Student: The target is a bacterial HAD hydrolase family protein: MTQPSLILELPNQTPRIFTDLVLDFTGTLSHDGTLLPGVAQRLTAIAPKLRIAVLTADTFGTAAAQLKDLPVEIHIVRTGSEKADLLRRIGPEKAIVIGNGHNDVPMMNLAGLRIAIIGSEGASGDLLRAAHIVVTDIGYALDLIIHPQRLTATLRD

The starting minibinder is: DWTIPSMIELMGVVARVQGRVLAKAQASGKNPRRIARVNRRFDRQARRARRIVRRAARDPSRLEEARRAMGRLLEDFERFSRRQWRLAQ

Backbone model:
Amino acid sequence: MTQPSLILELPNQTPRIFTDLVLDFTGTLSHDGTLLPGVAQRLTAIAPKLRIAVLTADTFGTAAAQLKDLPVEIHIVRTGSEKADLLRRIGPEKAIVIGNGHNDVPMMNLAGLRIAIIGSEGASGDLLRAAHIVVTDIGYALDLIIHPQRLTATLRD
Amino acid sequence: DWTIPSMIELMGVVARVQGRVLAKAQASGKNPRRIARVNRRFDRQARRARRIVRRAARDPSRLEEARRAMGRLLEDFERFSRRQWRLAQ
Repeated sequence: MTQPSLILELPNQTPRIFTDLVLDFTGTLSHDGTLLPGVAQRLTAIAPKLRIAVLTADTFGTAAAQLKDLPVEIHIVRTGSEKADLLRRIGPEKAIVIGNGHNDVPMMNLAGLRIAIIGSEGASGDLLRAAHIVVTDIGYALDLIIHPQRLTATLRD
Repeated sequence: DWTIPSMIELMGVVARVQGRVLAKAQASGKNPRRIARVNRRFDRQARRARRIVRRAARDPSRLEEARRAMGRLLEDFERFSRRQWRLAQ
């Protein structure tokens, strides 16, 4: 299948090809249900390189309304198990996952590249153990993907 | 879905990373003839893909053919990278 691809050089391994970026909405892309500033611009910059999936329970349609004009696919999922099942359907080895919560751990454990967002209250040990990269700001995490040489530098021995 | 400009950009990335993979594999001193042969095979595959994408840049009706060629190139690149890694061990 033809789809956008990002080539990333990582230390001590063959270059990796990623095809998908999978993001949780609540607590990762949003604060109090509102898309964080600068997220829309960054997702638009990423879309030529990766297929973007946003995961949400979206009980009130709030996420769908904010995302409808962005180059993303919205997936309704409610549990960590459902998030992991979606990642398996996408192809986890070629997926980059960004998440913030304990319920992101099941999909984090499957993903080829794993980025954790630490909120103001900290993070579970399981989330930290699953992540390859830990950041405190979604804008910074997305900028690593936009400028993939930063990922190579961050992960260098 | 890839556009023609994005495929051209991606081919550039593939070529640059190919050079670094080859240089690292050559630096091992192991299996020099096999490393060179694997690289020449990939070079042929990459040239073929480049010709298809360039033709599609002049003829938009060939866009899907170019997308398929780009997909094959990425598969070939993955095999090339793994083989060079193994030969350099």

Tutor: All structures and binding effects here are computed, not measured.

Student: How does the first candidate fare, with L74F and E78Q in the binder's third helix?

Tutor: It scores far below the start. L74 and E78 both rest against target I17, and E78 forms a salt bridge with target K94. The candidate has no reliable placement, so extra bulk, lost charge or both could be responsible.

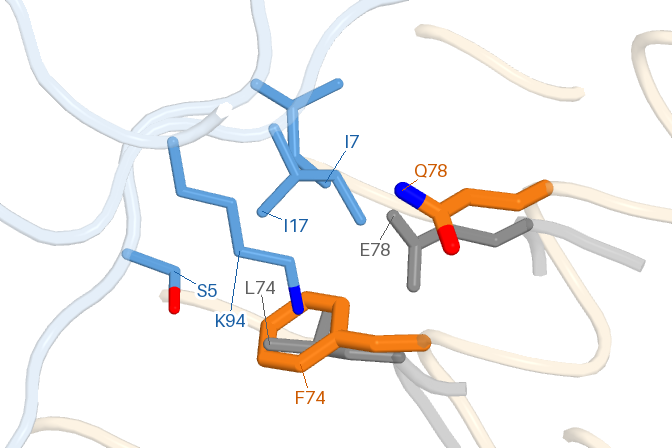
L74F and E78Q near target I17 and K94, with old side chains gray, new ones orange and target residues blue. These views use one predicted model apiece and draw its polar contacts as dashes; a bond that most other predictions lack is treated as absent in the text.

Student: What about R67H, in the same helix?

Tutor: A large predicted loss. R67 lies against target T2, whereas histidine leaves the binder's position uncertain. Its rigid ring may fit that spot poorly.

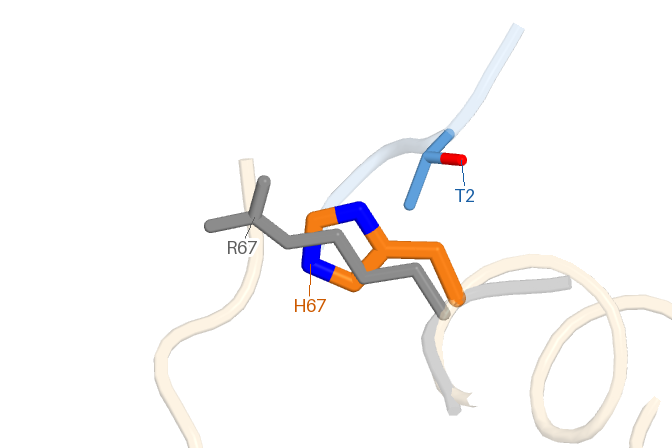
R67H beside target T2.

Student: And E78L with W85Q?

Tutor: This also scores far below the start, with no dependable pose. Leucine cannot form the bridge to target K94, and glutamine lacks the broad ring that W85 lays across target N12, Q13 and T14. Either swap could account for it.

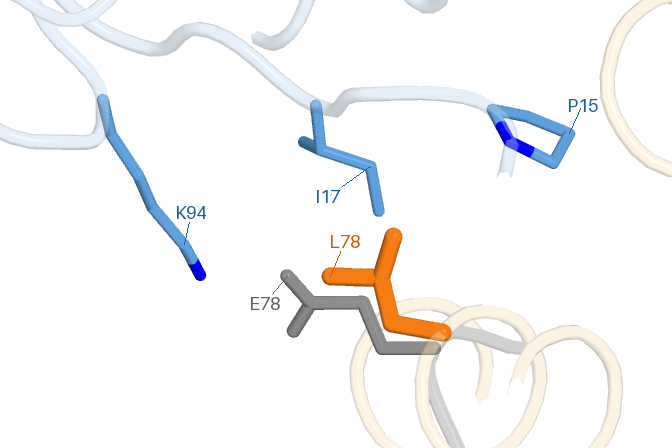
E78L overlaid on the earlier pose, near target P15, I17 and K94.

Student: What do S6Q and V13T do in the first helix?

Tutor: They bring a predicted gain and become the running best. S6 has no steady partner, while the longer Q6 grazes target P48. Threonine, branched like valine, keeps the contact with target I7. Elsewhere, binder D1 gains a hydrogen bond to target T2 and binder F77 reaches target I17, while binder S81 leaves target T14. Neither swap can be credited alone.

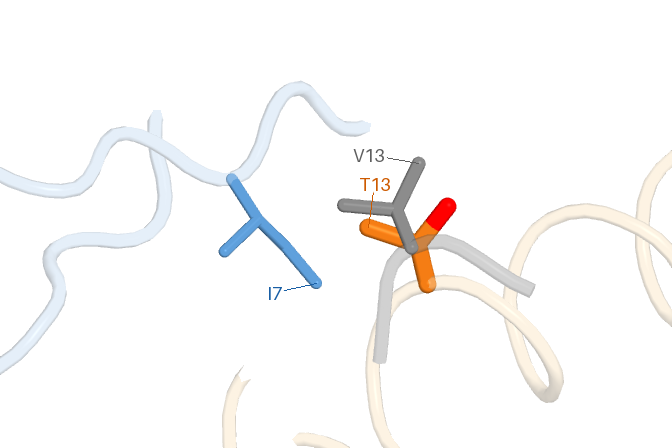
V13T beside target I7.

Student: How does R20L, further along that helix, compare?

Tutor: It scores far below the running best. R20 makes a salt bridge with target E9, which leucine cannot do, and that probably explains why the binder finds no convincing position.

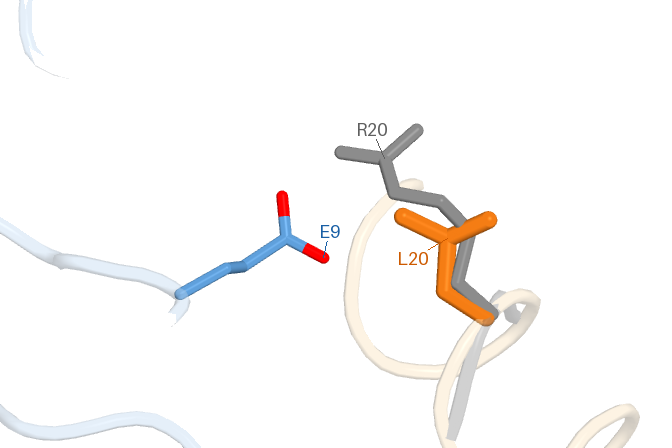
R20L overlaid on the earlier pose, near target E9.

Student: What happens with V17E and E78D?

Tutor: The predicted loss is large, and the pose is unresolved. V17, in the first helix, nestles among target I7, E9 and P15, where glutamate would face nonpolar groups and a like charge. Aspartate keeps E78's charge but may fall short of target K94.

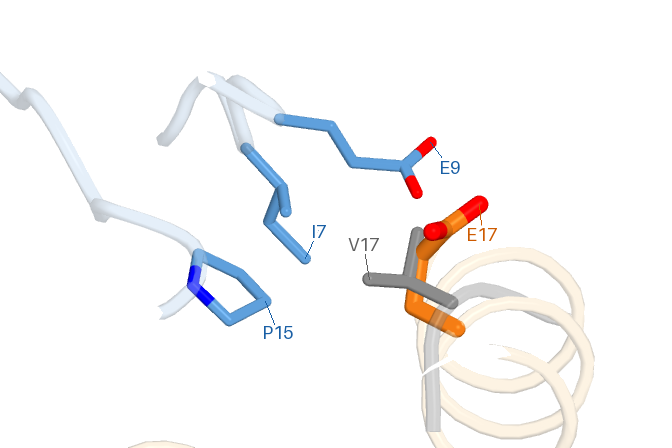
V17E overlaid on the earlier pose, among target I7, E9 and P15.

Student: And V17E paired with R20K?

Tutor: Again far below the running best, without a trustworthy pose. Lysine stays positive but may not reproduce arginine's bridge to target E9. V17E, shared with the previous candidate, is a plausible cause, though neither pair isolates it.

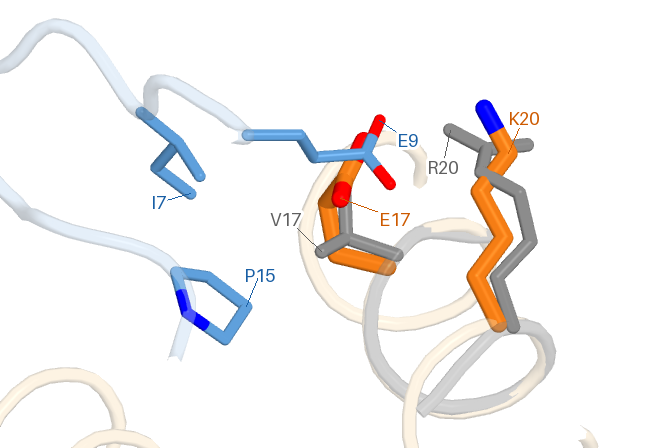
V17E and R20K overlaid on the earlier pose, near target I7, E9 and P15.

Student: What does R67L do?

Tutor: It scores about level, so the running best stands. Leucine only brushes target T2, where arginine sits more closely. Position 67 apparently does not need a positive charge.

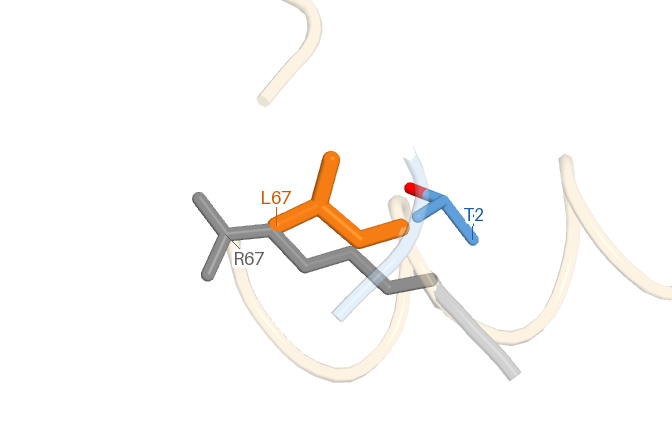
R67L beside target T2.

Student: How about Q45A, in the second helix, with W85Y?

Tutor: That is a predicted loss. Position 45 has no steady target contact either way. Tyrosine still covers target N12, Q13 and T14, and adds a hydrogen bond to the N12 backbone. The contacts do not explain the drop, though the smaller ring or an indirect effect of alanine might.

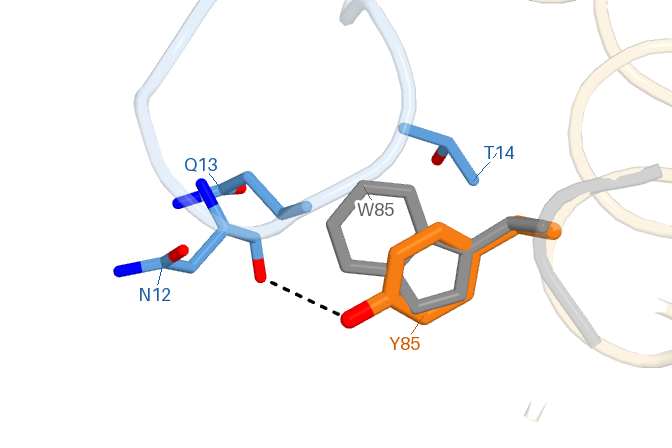
W85Y against target N12, Q13 and T14.

Student: And L10M, in the first helix?

Tutor: This candidate scores above the running best and replaces it. Both side chains lean on target I7, but flexible methionine may settle there more comfortably. Binder W2 also picks up target S5, while binder D1 loses its hydrogen bond to target T2.

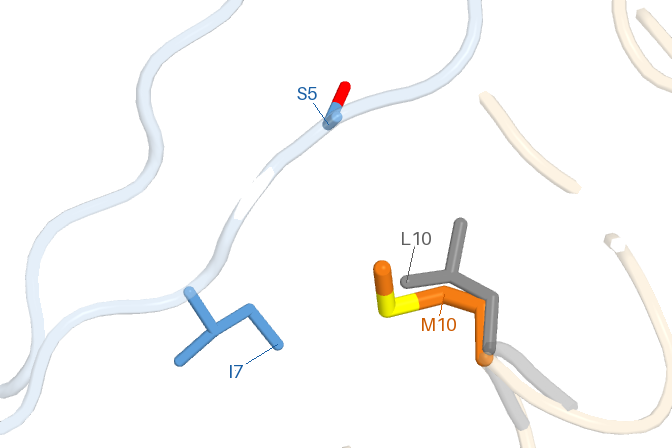
L10M near target S5 and I7.

Student: What does E78L do by itself?

Tutor: It gives a large predicted loss, with no reliable placement. Leucine could in principle still meet target I17, so the missing salt bridge to target K94 is the likelier cause.

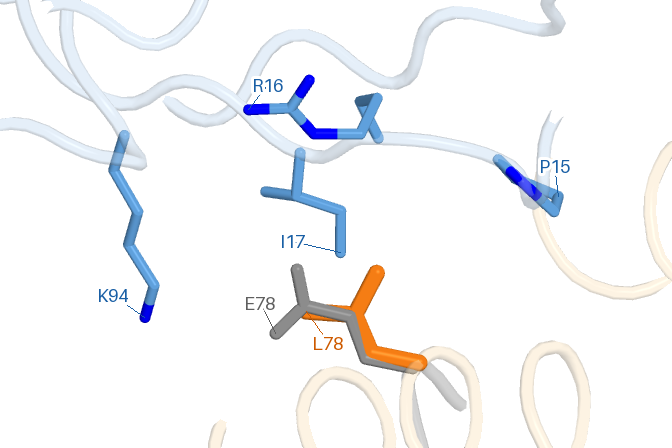
E78L near target P15, R16, I17 and K94.

Student: What about D1N, in the binder's opening loop, with R82K in the third helix?

Tutor: The prediction is essentially unchanged, and neither is kept. Asparagine skims target T2, Q3 and P4 just as aspartate does, and lysine preserves arginine's contact with target T14.

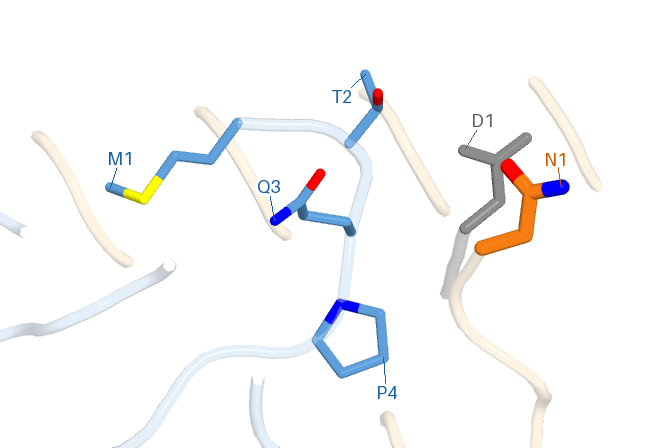
D1N near target M1, T2, Q3 and P4.

Student: How does W85T fare?

Tutor: It scores far below the running best and has no settled pose. Threonine is probably too small to span target N12, Q13 and T14, as tryptophan and tyrosine do.

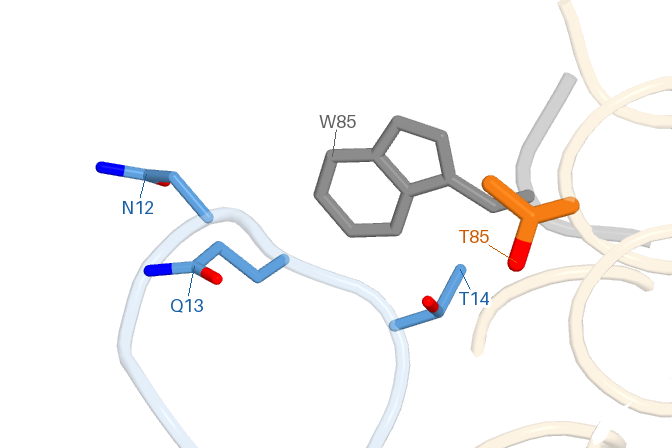
W85T beside target N12, Q13 and T14.

Student: And D1L together with R20F?

Tutor: Another large predicted loss, with the placement uncertain. D1 makes only glancing contact, whereas R20 pairs with target E9. Phenylalanine removes that charge, as R20L does, which makes it the stronger suspect.

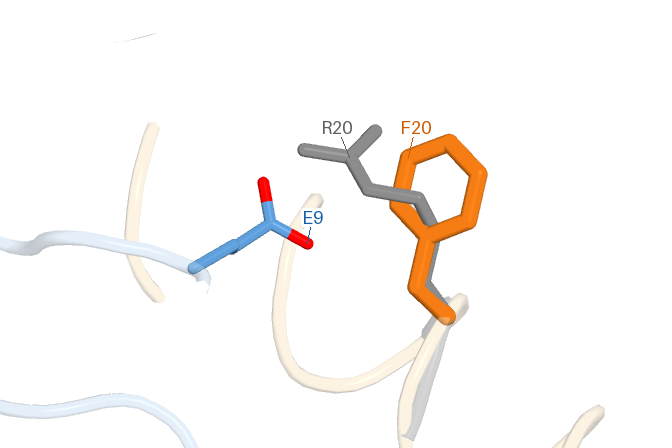
R20F overlaid on the earlier pose, near target E9.

Student: What comes of Q6E with E64D in the third helix?

Tutor: The pair scores below the running best. In that design, Q6 hydrogen bonds to the backbone of target P48, while E6 only grazes target P4 and P48. Glutamate lacks glutamine's amide donor, which may be why. Position 64 has no steady contact either way, although its effect cannot be separated out.

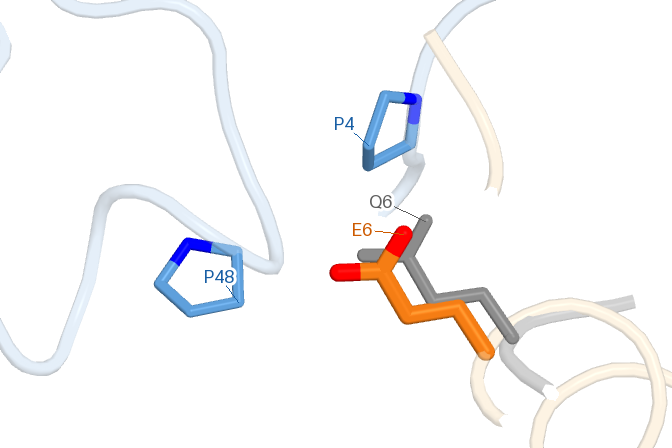
Q6E near target P4 and P48.

Student: How about D1N with V17A?

Tutor: Here the predicted loss is large. Valine touches target I7, E9 and P15, but alanine scarcely reaches E9. The pose shifts, separating binder T13 from target I7 and binder F77 from target I17. D1N keeps its faint contacts and looks harmless alongside R82K, so the lost bulk at 17 is the probable cause.

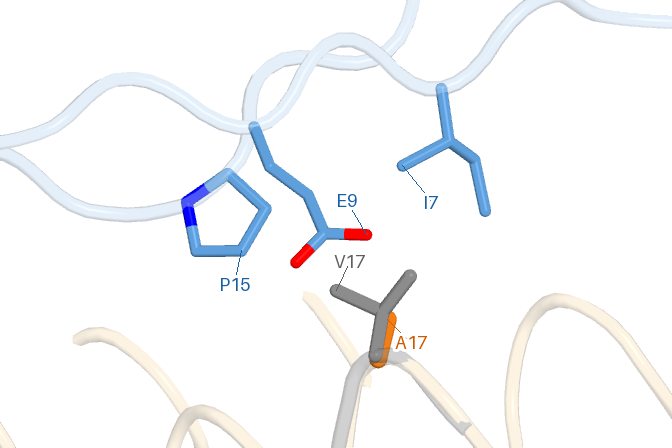
V17A among target I7, E9 and P15.

Student: What about D1S with R67I?

Tutor: A predicted gain, and both are carried forward. R67 by now only brushes target M1, whereas isoleucine sits against target T2. Serine remains peripheral, skimming target T2 and P4. Isoleucine's branching may suit the spot better than leucine or histidine, but D1S could contribute too.

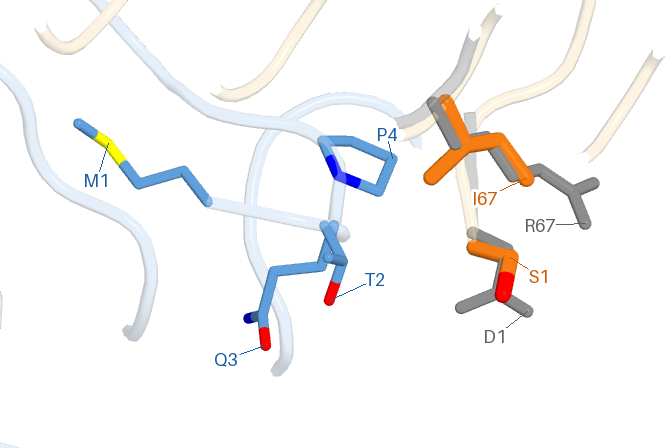
D1S and R67I near target M1, T2, Q3 and P4.

Student: And M10R?

Tutor: It scores far below the running best, with no credible pose. M10 lies against target S5 and I7. Arginine would bring charge into a spot that accepts leucine and methionine, and burying it is probably costly.

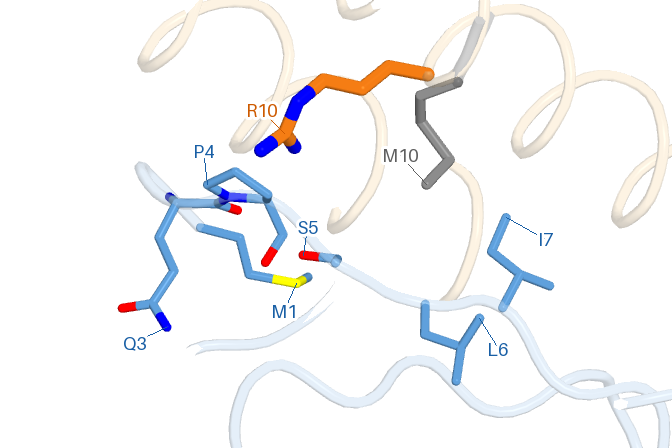
M10R overlaid on the earlier pose, near target S5, L6 and I7.

Student: Which design is best overall?

Tutor: The one carrying D1S, S6Q, L10M, V13T and R67I, which scores far above the start and has a confidently predicted interface: SWTIPQMIEMMGTVARVQGRVLAKAQASGKNPRRIARVNRRFDRQARRARRIVRRAARDPSRLEEAIRAMGRLLEDFERFSRRQWRLAQ

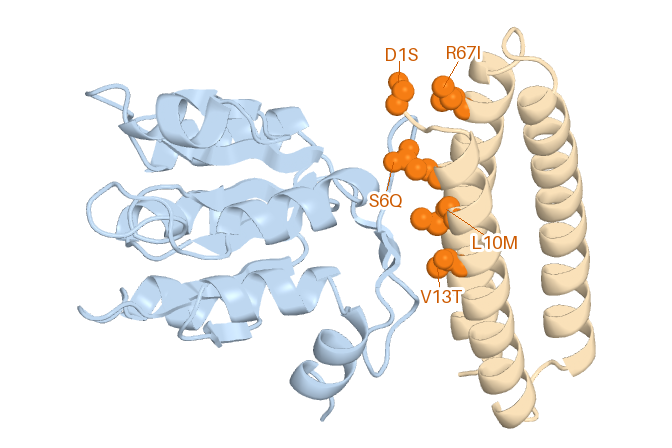
The final complex, with the target pale blue, the binder pale orange and side chains that differ from the start as orange spheres.

Student: So what does this target want from a binder?

Tutor: The predictions favor a largely nonpolar face over target I7, P15 and I17. The binder supplies it through M10, T13, V17 and V21 in the first helix, and L74 and F77 in the third. Methionine is preferred to leucine at 10, and valine seems well sized at 17. Two salt bridges accompany this face: binder R20 to target E9, and binder E78 to target K94.

Around it, the favored design has tryptophan at 85 across target N12 to T14, and tryptophan at 2 along the target's first residues, though no swap tests the latter. Glutamine at 6 hydrogen bonds to target P48, and isoleucine at 67 meets target T2, both arising from paired swaps.

The predictions argue against nonpolar replacements for either salt bridge, arginine at 10, histidine at 67 and a small side chain at 85. Less directly, they also discourage shrinking position 17 or making it acidic.